# Substitutions in a minibinder against the glycerol operon regulatory protein

The target was the glycerol operon regulatory protein from Actinomycetes, possibly a single domain of it.

Target sequence: MSQTVDRALSILPLLARGPADLGQVAARLGVHKSTALRLLRTLHEHGLVHRQQDQRYRLGARLFALAHEAAESLDVREVAHPHLVRLNEETGHTVHLAVREGDEVLYIDKVESRYPVRMYSRIGRPVAVTVAAVAKVVLADLPEPELHALTARLDYPRYTPRSTPDAAAFRAELATVREQGWAADLGGHEESINCVAAPVRGPDGRVAAALSVSAPSVVVTAEELLALLPRVRAAARAAGDDYRGTAPPKTT

Starting binder sequence: MSLQEMIWEARALFYGGDLDGLIEMIDEITQYILDNSDEITEGDVIKFFRLLAVQFVFEQRRNAQ

This is the structural model for those sequences.
């Protein structure tokens, strides 16, 4: 087993049992105090550990929040997966599930198309957030001040002539997505690929995930793909119903 | 492999259910961060500790049955 992974994991159980000073942490890690201090400073700056005035460290609340967020992503994926499979069986097209993680949106589940044309999406990689249908669904749910700030700091790459050109255009599009409750990407990332997406809503009414169908334009026209929207919305709603039925209420 | 690519791969291993692969990738990321701490962004640290938090939770759940 890796010494470095053992060292990082040893901090968590050590601090879970009580406060520890720098010397105790360094001894448990098997490193010099300078190395331990650098790690603890980074953790402290991000709320993962908390340093008391007596110079002892304990677990920070942010570590538990990060674990909870990760568990929620697994829970929504597990609940949604049968609905992705059924939608793929009904349509023959690639189906994705995506979630927000910070400023990024990630695909976390995928059911492959029955057609031989490859889709270049990768589980765990960020989507092209300014054009991806799933990203528009997830980001449209953000509170207005946060949405405005996020869109202002994004880059707007020109993947195709249909790519979102700037923050103002993107905010206008997200306002439409919020109002209508679904999004499309019609050649905005790749000219030959179209997507439609709908929200999976959690117990607080917020978007927990986005569920989408993607297809090459050589297989279905944009109009034909948009005609699948009722099925995509129904699948997303059914996944949301199941997720709300199994998820505990959020405390905040 | 860059740090960003290692984080992406760890996420893929996580959602793909390859826990042994995830553990190995987390080890590589940990060593990289320890060796290059001056170059690590706030976002990278948060992503890394999300991976550790998931591993920690699953280890605790496995030990408890």
């Amino acid at each position: 087993m890796s010494q470095t992974v053992d060292r990082a994991l040893s901090i968590l159980p050590l601090l879970a049992r009580g406060p520890a000073d720098l010397g105790q942490v360094a001894a448990r890690l098997g490193v010099h105090k300078s190395t331990a201090l650098r790690l603890l400073r980074t953790l402290h700056e991000h709320g993962l550990v908390h340093r008391q005035q007596d110079q002892r460290y304990r677990l920070g609340a942010r570590l538990f929040a990060l674990a909870h967020e990760a568990a929620e992503s697994l829970d929504v994926r597990e609940v949604a997966h049968p609905h992705l499979v059924r939608l793929n069986e009904e349509t023959g097209h690639t189906v994705h599930l995506a979630v927000r993680e910070g400023d990024e949106v990630l695909y976390i589940d995928k059911v492959e198309s029955r057609y031989p044309v490859r889709m270049y999406s990768r589980i765990g990689r960020p989507v092209a957030v300014t054009v991806a249908a799933v990203a528009k669904v997830v980001l449209a749910d953000l509170p207005e001040p946060e949405l405005h700030a996020l869109t202002a700091r994004l880059d707007y790459p020109r993947y195709t002539p249909r790519s979102t050109p700037d923050a103002a255009a993107f905010r206008a599009e997200l306002a439409t997505v919020r109002e209508q409750g679904w999004a499309a990407d019609l050649g905005g990332h790749e000219e030959s690929i179209n997507c439609v997406a709908a929200p999976v809503r959690g117990p607080d009414g917020r978007v927990a995930a986005a569920l989408s169908v993607s297809a090459p334009s050589v297989v279905v026209t944009a109009e034909e793909l948009l005609a699948l929207l009722p099925r995509v919305r129904a699948a997303a709603r059914a996944a949301g119903d199941d997720y709300r039925g199994t998820a505990p209420p959020k405390t905040t | 492999m860059s740090l960003q690519e290692m984080i992406w791969e760890a996420r893929a291993l996580f959602y793909g259910g390859d826990l042994d692969g995830l553990i190995e990738m987390i080890d590589e990321i940990t060593q990289y961060i320890l060796d290059n701490s001056d170059e690590i962004t706030e976002g990278d640290v948060i992503k890394f500790f999300r991976l550790l938090a998931v591993q920690f939770v699953f280890e605790q759940r496995r030990n408890a049955q």

All structures, and every verdict on whether binding rose, fell or held steady, were computed rather than measured.

## 1. L52V

In the starting binder, the first reference, L52 on helix 3 rested against target L9. With valine there, computed binding went up, and this variant became the reference. The binder shifted, bringing V52 against target L12, P13 and L59 and forming a salt bridge from binder R61 to target D75. The shorter side chain may have let the helix settle better.

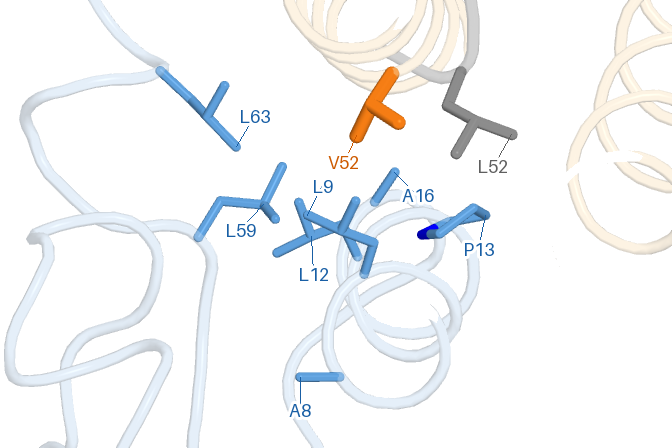
L52V, with the old side chain in gray, the new one in orange and target residues, including L9, L12, P13 and L59, in blue. Only one of the repeated predictions is pictured each time, with dashes for its possible hydrogen bonds; a bond that most other predictions lack is treated as absent in the text.

## 2. I33N and Q55F

Binder I33, on helix 2, grazed target D6, while Q55, on helix 3, touched target A16 and hydrogen-bonded to the P13 backbone. Predicted binding was weaker, so the pair was dropped. Neither new residue held a lasting contact, and binder F56 lost target A16. Either substitution could have been responsible.

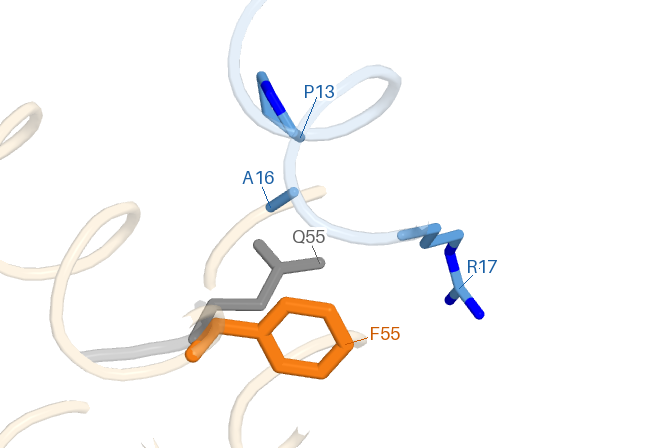
Q55F beside target P13, A16 and R17.

## 3. F56Y

On helix 3, binder F56 lay among target A16, L59 and F64. Tyrosine left computed binding about the same, and the reference stood. Y56 kept those neighbors and added target A67, suggesting room for a hydroxyl but little use for it.

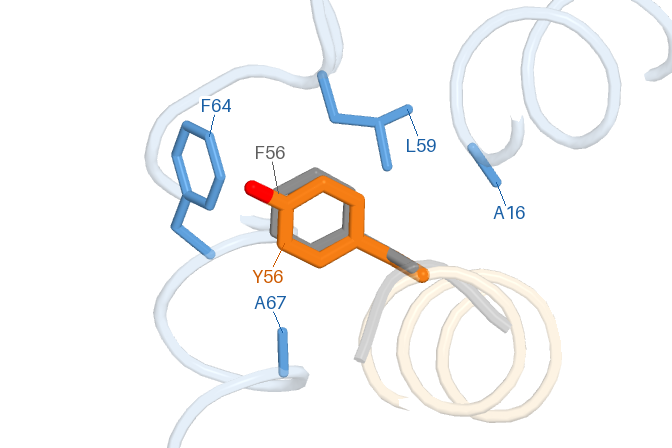
F56Y with target A16, L59, F64 and A67.

## 4. E59W

Binder E59, late in helix 3, leaned on target R17. Predicted binding hardly changed, and glutamate was retained. Tryptophan touched target R17, G18 and P19 and hydrogen-bonded to the R17 backbone, while binder D27 formed a salt bridge with that arginine. These extra contacts brought no evident benefit.

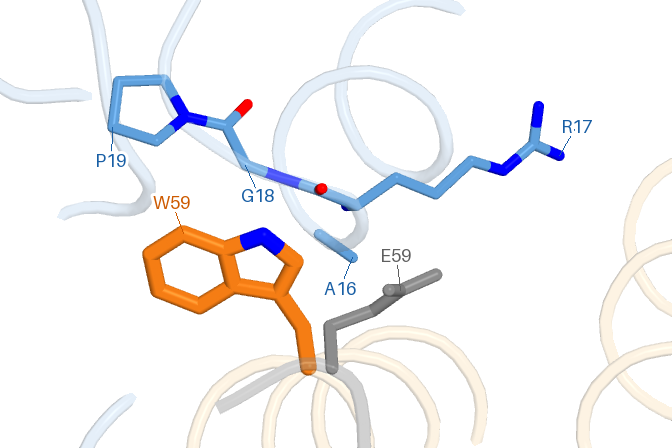
E59W near target R17, G18 and P19.

## 5. R50E

From helix 3, binder R50 reached target L66 and E101. Reversing its charge was predicted to destabilize the complex severely, so arginine stayed. E50 still met L66 but put a negative charge near target E101. Repulsion probably contributed to the accompanying shift in pose, which cost binder Y15, V52 and A53 some contact.

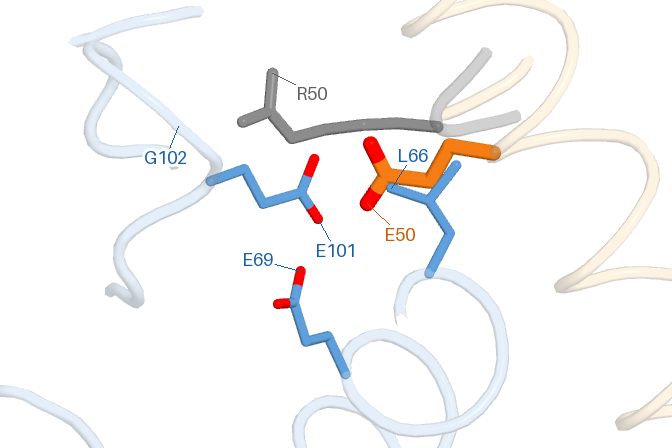
R50E with target L66, E69 and E101.

## 6. Y15T and I23F

Binder Y15, on helix 1, nestled among target S73, L74, R77, I108 and I123, whereas I23, on helix 2, only brushed target R17. Computed binding went down sharply, and neither substitution was kept. The binder could not be placed reliably, leaving its new contacts unknown. Threonine may have filled the tyrosine's site poorly, or phenylalanine may have crowded helix 2.

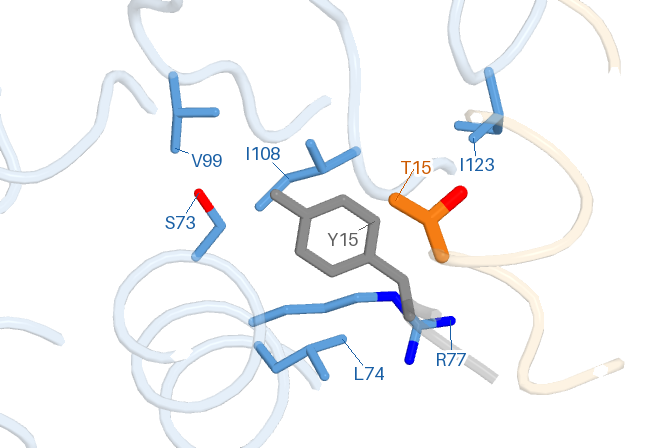
Y15T with target S73, L74, R77, I108 and I123.

## 7. I46E and F49L

On helix 3, binder I46 had no stable partner, while F49 touched target L9, L12, L48 and L63. Together the substitutions were predicted to boost binding, and both entered the reference. E46 also lacked a stable partner and L49 kept only target L48, but binder V52 gained target L63 and binder F56 gained target A67. A smaller residue at 49 may have helped its neighbors pack, and glutamate may suit an exposed position, but their contributions were not separated.

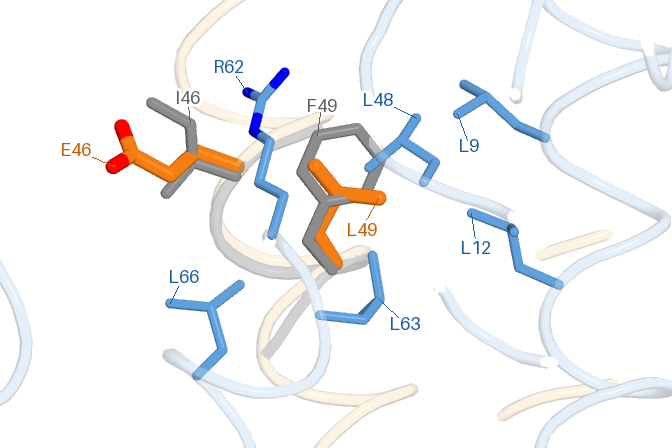
F49L and I46E with target L9, L12, L48, R62 and L63.

## 8. L49W and V57S

Binder L49 touched target L48, and V57, farther along helix 3, lay against target A67 and A71. This variant had weaker predicted binding and was set aside. W49 spread across target L9, H46, L48, R62 and L63, and S57 hydrogen-bonded to the A67 backbone, but binder V52 lost target L63. Bulk at 49 or lost nonpolar packing at 57 could have outweighed the gains.

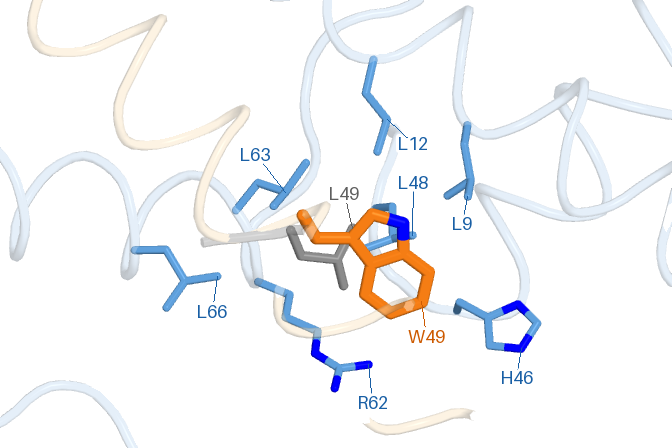
L49W among target L9, H46, L48, R62 and L63.

## 9. I33D

In the reference, binder I33 now rested on target D6. Aspartate was predicted to diminish binding greatly and was rejected. The binder moved, leaving D33 just brushing target S2, and its helix 2 residues I26 and T30 lost target P13 and S10, respectively. Repulsion from target D6 plausibly displaced the helix, and new contacts elsewhere did not compensate.

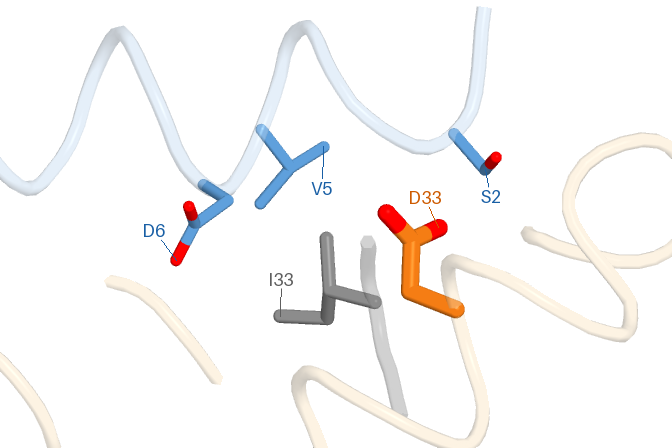
I33D near target S2, V5 and D6.

## 10. R11K

Binder R11, on helix 1, formed a salt bridge with target E104, touched L106 and G124, and hydrogen-bonded to the G124 backbone. Computed binding held roughly steady, and the reference kept arginine. K11 lost the hydrogen bond but preserved the packing and paired with target E101 instead. Either long, positive side chain apparently suited this acidic patch.

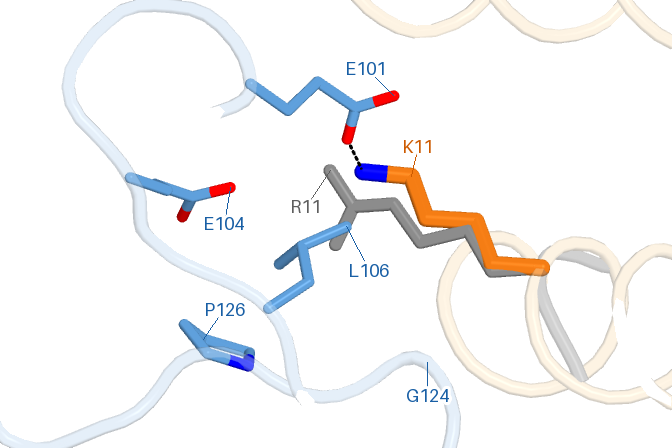
R11K with target E101, E104, L106 and G124.

## 11. Y15Q

Binder Y15 contacted target S73, R77, I108 and I123, and its backbone hydrogen-bonded to R77. Glutamine made little difference to predicted binding and was not adopted. Q15 retained the backbone bond and both isoleucine contacts, adding a side-chain hydrogen bond to target R77. An aromatic ring therefore seemed dispensable here.

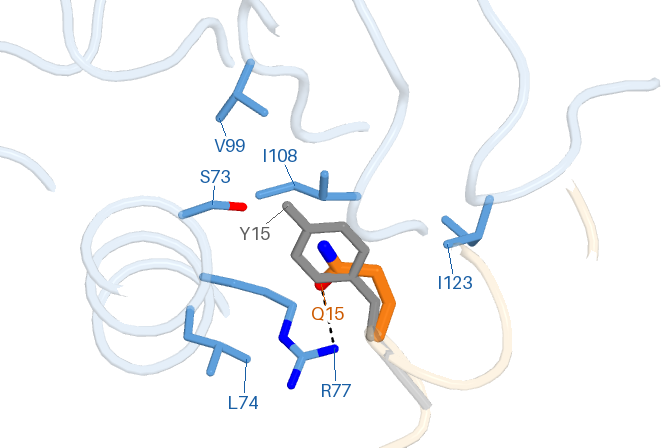
Y15Q beside target S73, R77, I108 and I123.

## 12. A53L

In the middle of helix 3, binder A53 sat against target L66 and A67. Predicted binding was far weaker with leucine, so alanine remained. L53 touched target L63 and L66, while binder V52 lost target L59 and L63. The larger side chain probably disrupted a close fit, a cost that a new salt bridge between binder R50 and target E101 did not offset.

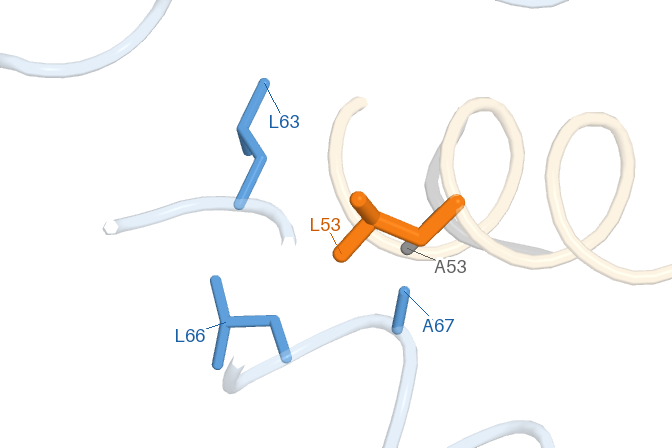
A53L with target L63, L66 and A67.

## 13. W8R and Q55F

Binder W8, on helix 1, lay on target loop residues R125 and P126, and binder Q55 touched target A16. Computed binding went down, and the pair was discarded. R8 kept both loop contacts and F55 added target R17, but binder R11 lost its hydrogen bond to target G124. Arginine may be a poor neighbor for target R125, although binder E9 gained a salt bridge there. Q55F could also have contributed.

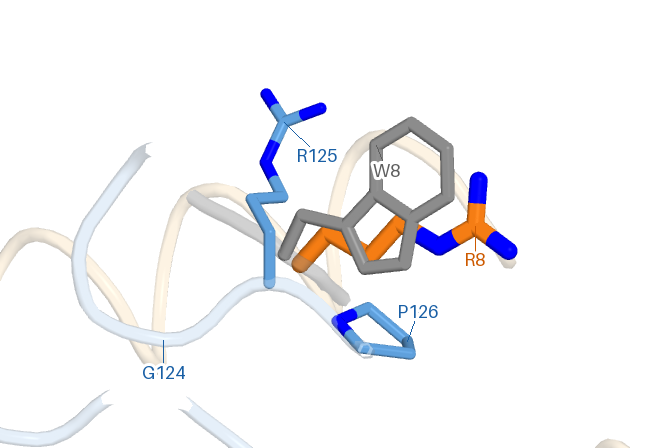
W8R beside target G124, R125 and P126.

## 14. D38L and Q55L

Binder D38, on helix 2, skimmed target M1, while binder Q55 met target A16. The two leucines left predicted binding essentially unchanged and were not carried forward. L38 remained marginal, and L55 touched target P13, A16 and R17. Target R17 gained a salt bridge with binder E59 but also lay near the like charge of binder R62, effects that may have cancelled.

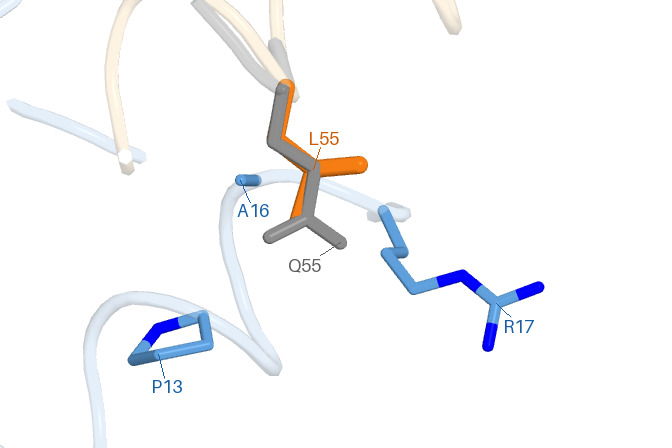
Q55L with target P13, A16 and R17.

## 15. R11S

Binder R11 paired with target E104 and contacted L106 and G124. Serine was predicted to destabilize the complex, and the reference stood. S11 touched only target G124, without the salt bridge or backbone hydrogen bond. Since lysine had been tolerated, the loss probably reflected missing charge and reach.

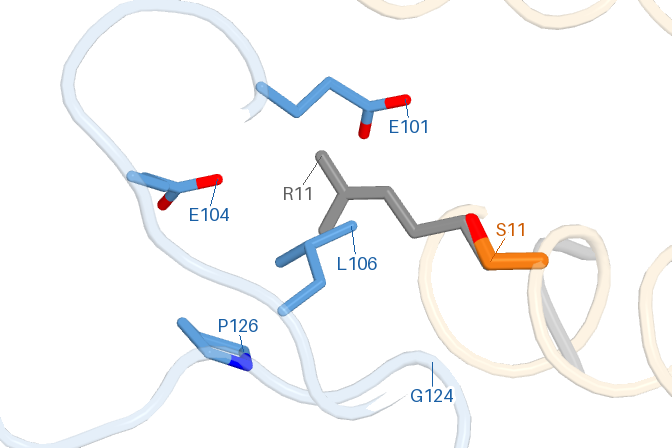
R11S with target E101, E104, L106 and G124.

## 16. Y15D

The ring of binder Y15 lay among target S73, R77, I108 and I123. With aspartate, computed binding fell, so tyrosine was kept. D15 preserved the isoleucine contacts and the backbone bond to R77, but binder R11 lost its hydrogen bond to target G124, and binder R50 lost target E101. Compared with neutral glutamine, a short, charged side chain likely fitted less well against the isoleucines.

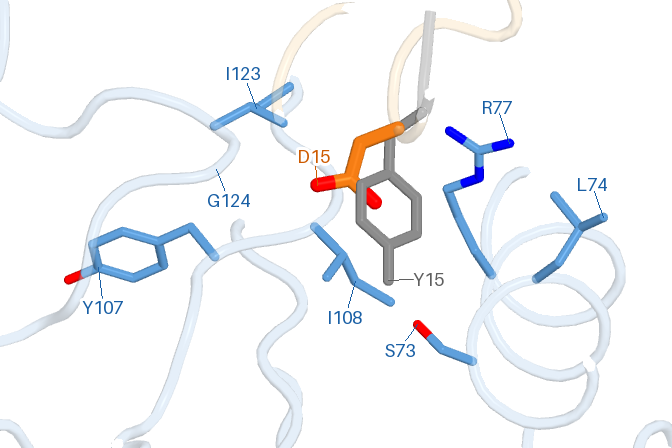
Y15D near target R77, I108, I123 and G124.

## 17. V54M

Binder V54, on helix 3, made only glancing contact with target A70. Methionine was predicted to stabilize the complex and joined the reference. M54 merely brushed target A70 and E101, so its own contacts did not explain the gain. The effect may have been indirect: binder F14 gained target A70 and binder Q55 hydrogen-bonded to the target P13 backbone, although binder R61 lost its bond to target A71.

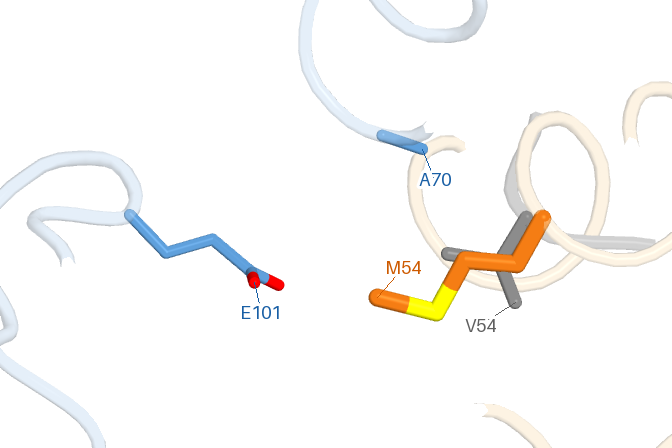
V54M beside target A70 and E101.

## The best design and what the target favors

The best design carried L52V, I46E, F49L and V54M. Its predicted binding was far stronger than that of the start, and its interface was modelled with confidence.

Final sequence: MSLQEMIWEARALFYGGDLDGLIEMIDEITQYILDNSDEITEGDVEKFLRLVAMQFVFEQRRNAQ

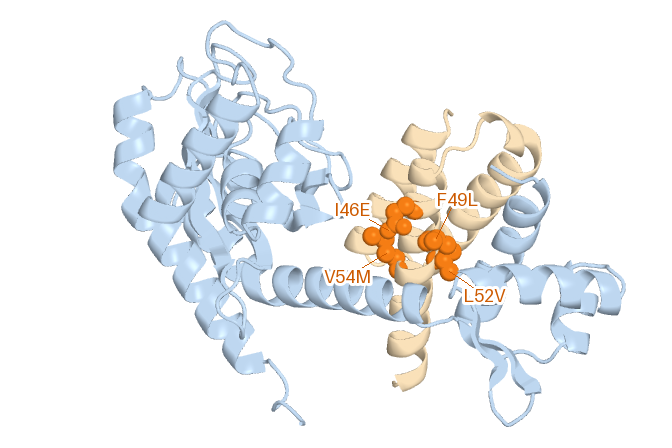
The whole final complex, with the target in pale blue, the binder in pale orange and side chains that differ from the start as orange spheres.

The predictions favored a closely fitting nonpolar face on binder helix 3. Valine at 52, alanine at 53 and an aromatic ring at 56 covered the target surface around L12, P13, L59, L63, F64 and A67. Leucine at 49, glutamate at 46 and valine at 57 were supported only by paired substitutions, while methionine at 54 helped on its own.

Near target E69, E101 and E104, the predictions favored long, positive binder side chains: arginine at 50, and arginine or lysine at 11. Binder position 15 accepted tyrosine or glutamine against target I108 and I123, and the best design kept tryptophan at 8 and isoleucine at 33.

The changes to avoid, by these predictions, were negative charge at binder positions 15, 33 and 50, a short, uncharged residue at 11, and extra bulk at 53. Reaching more of the target with a larger side chain was not enough to raise computed binding.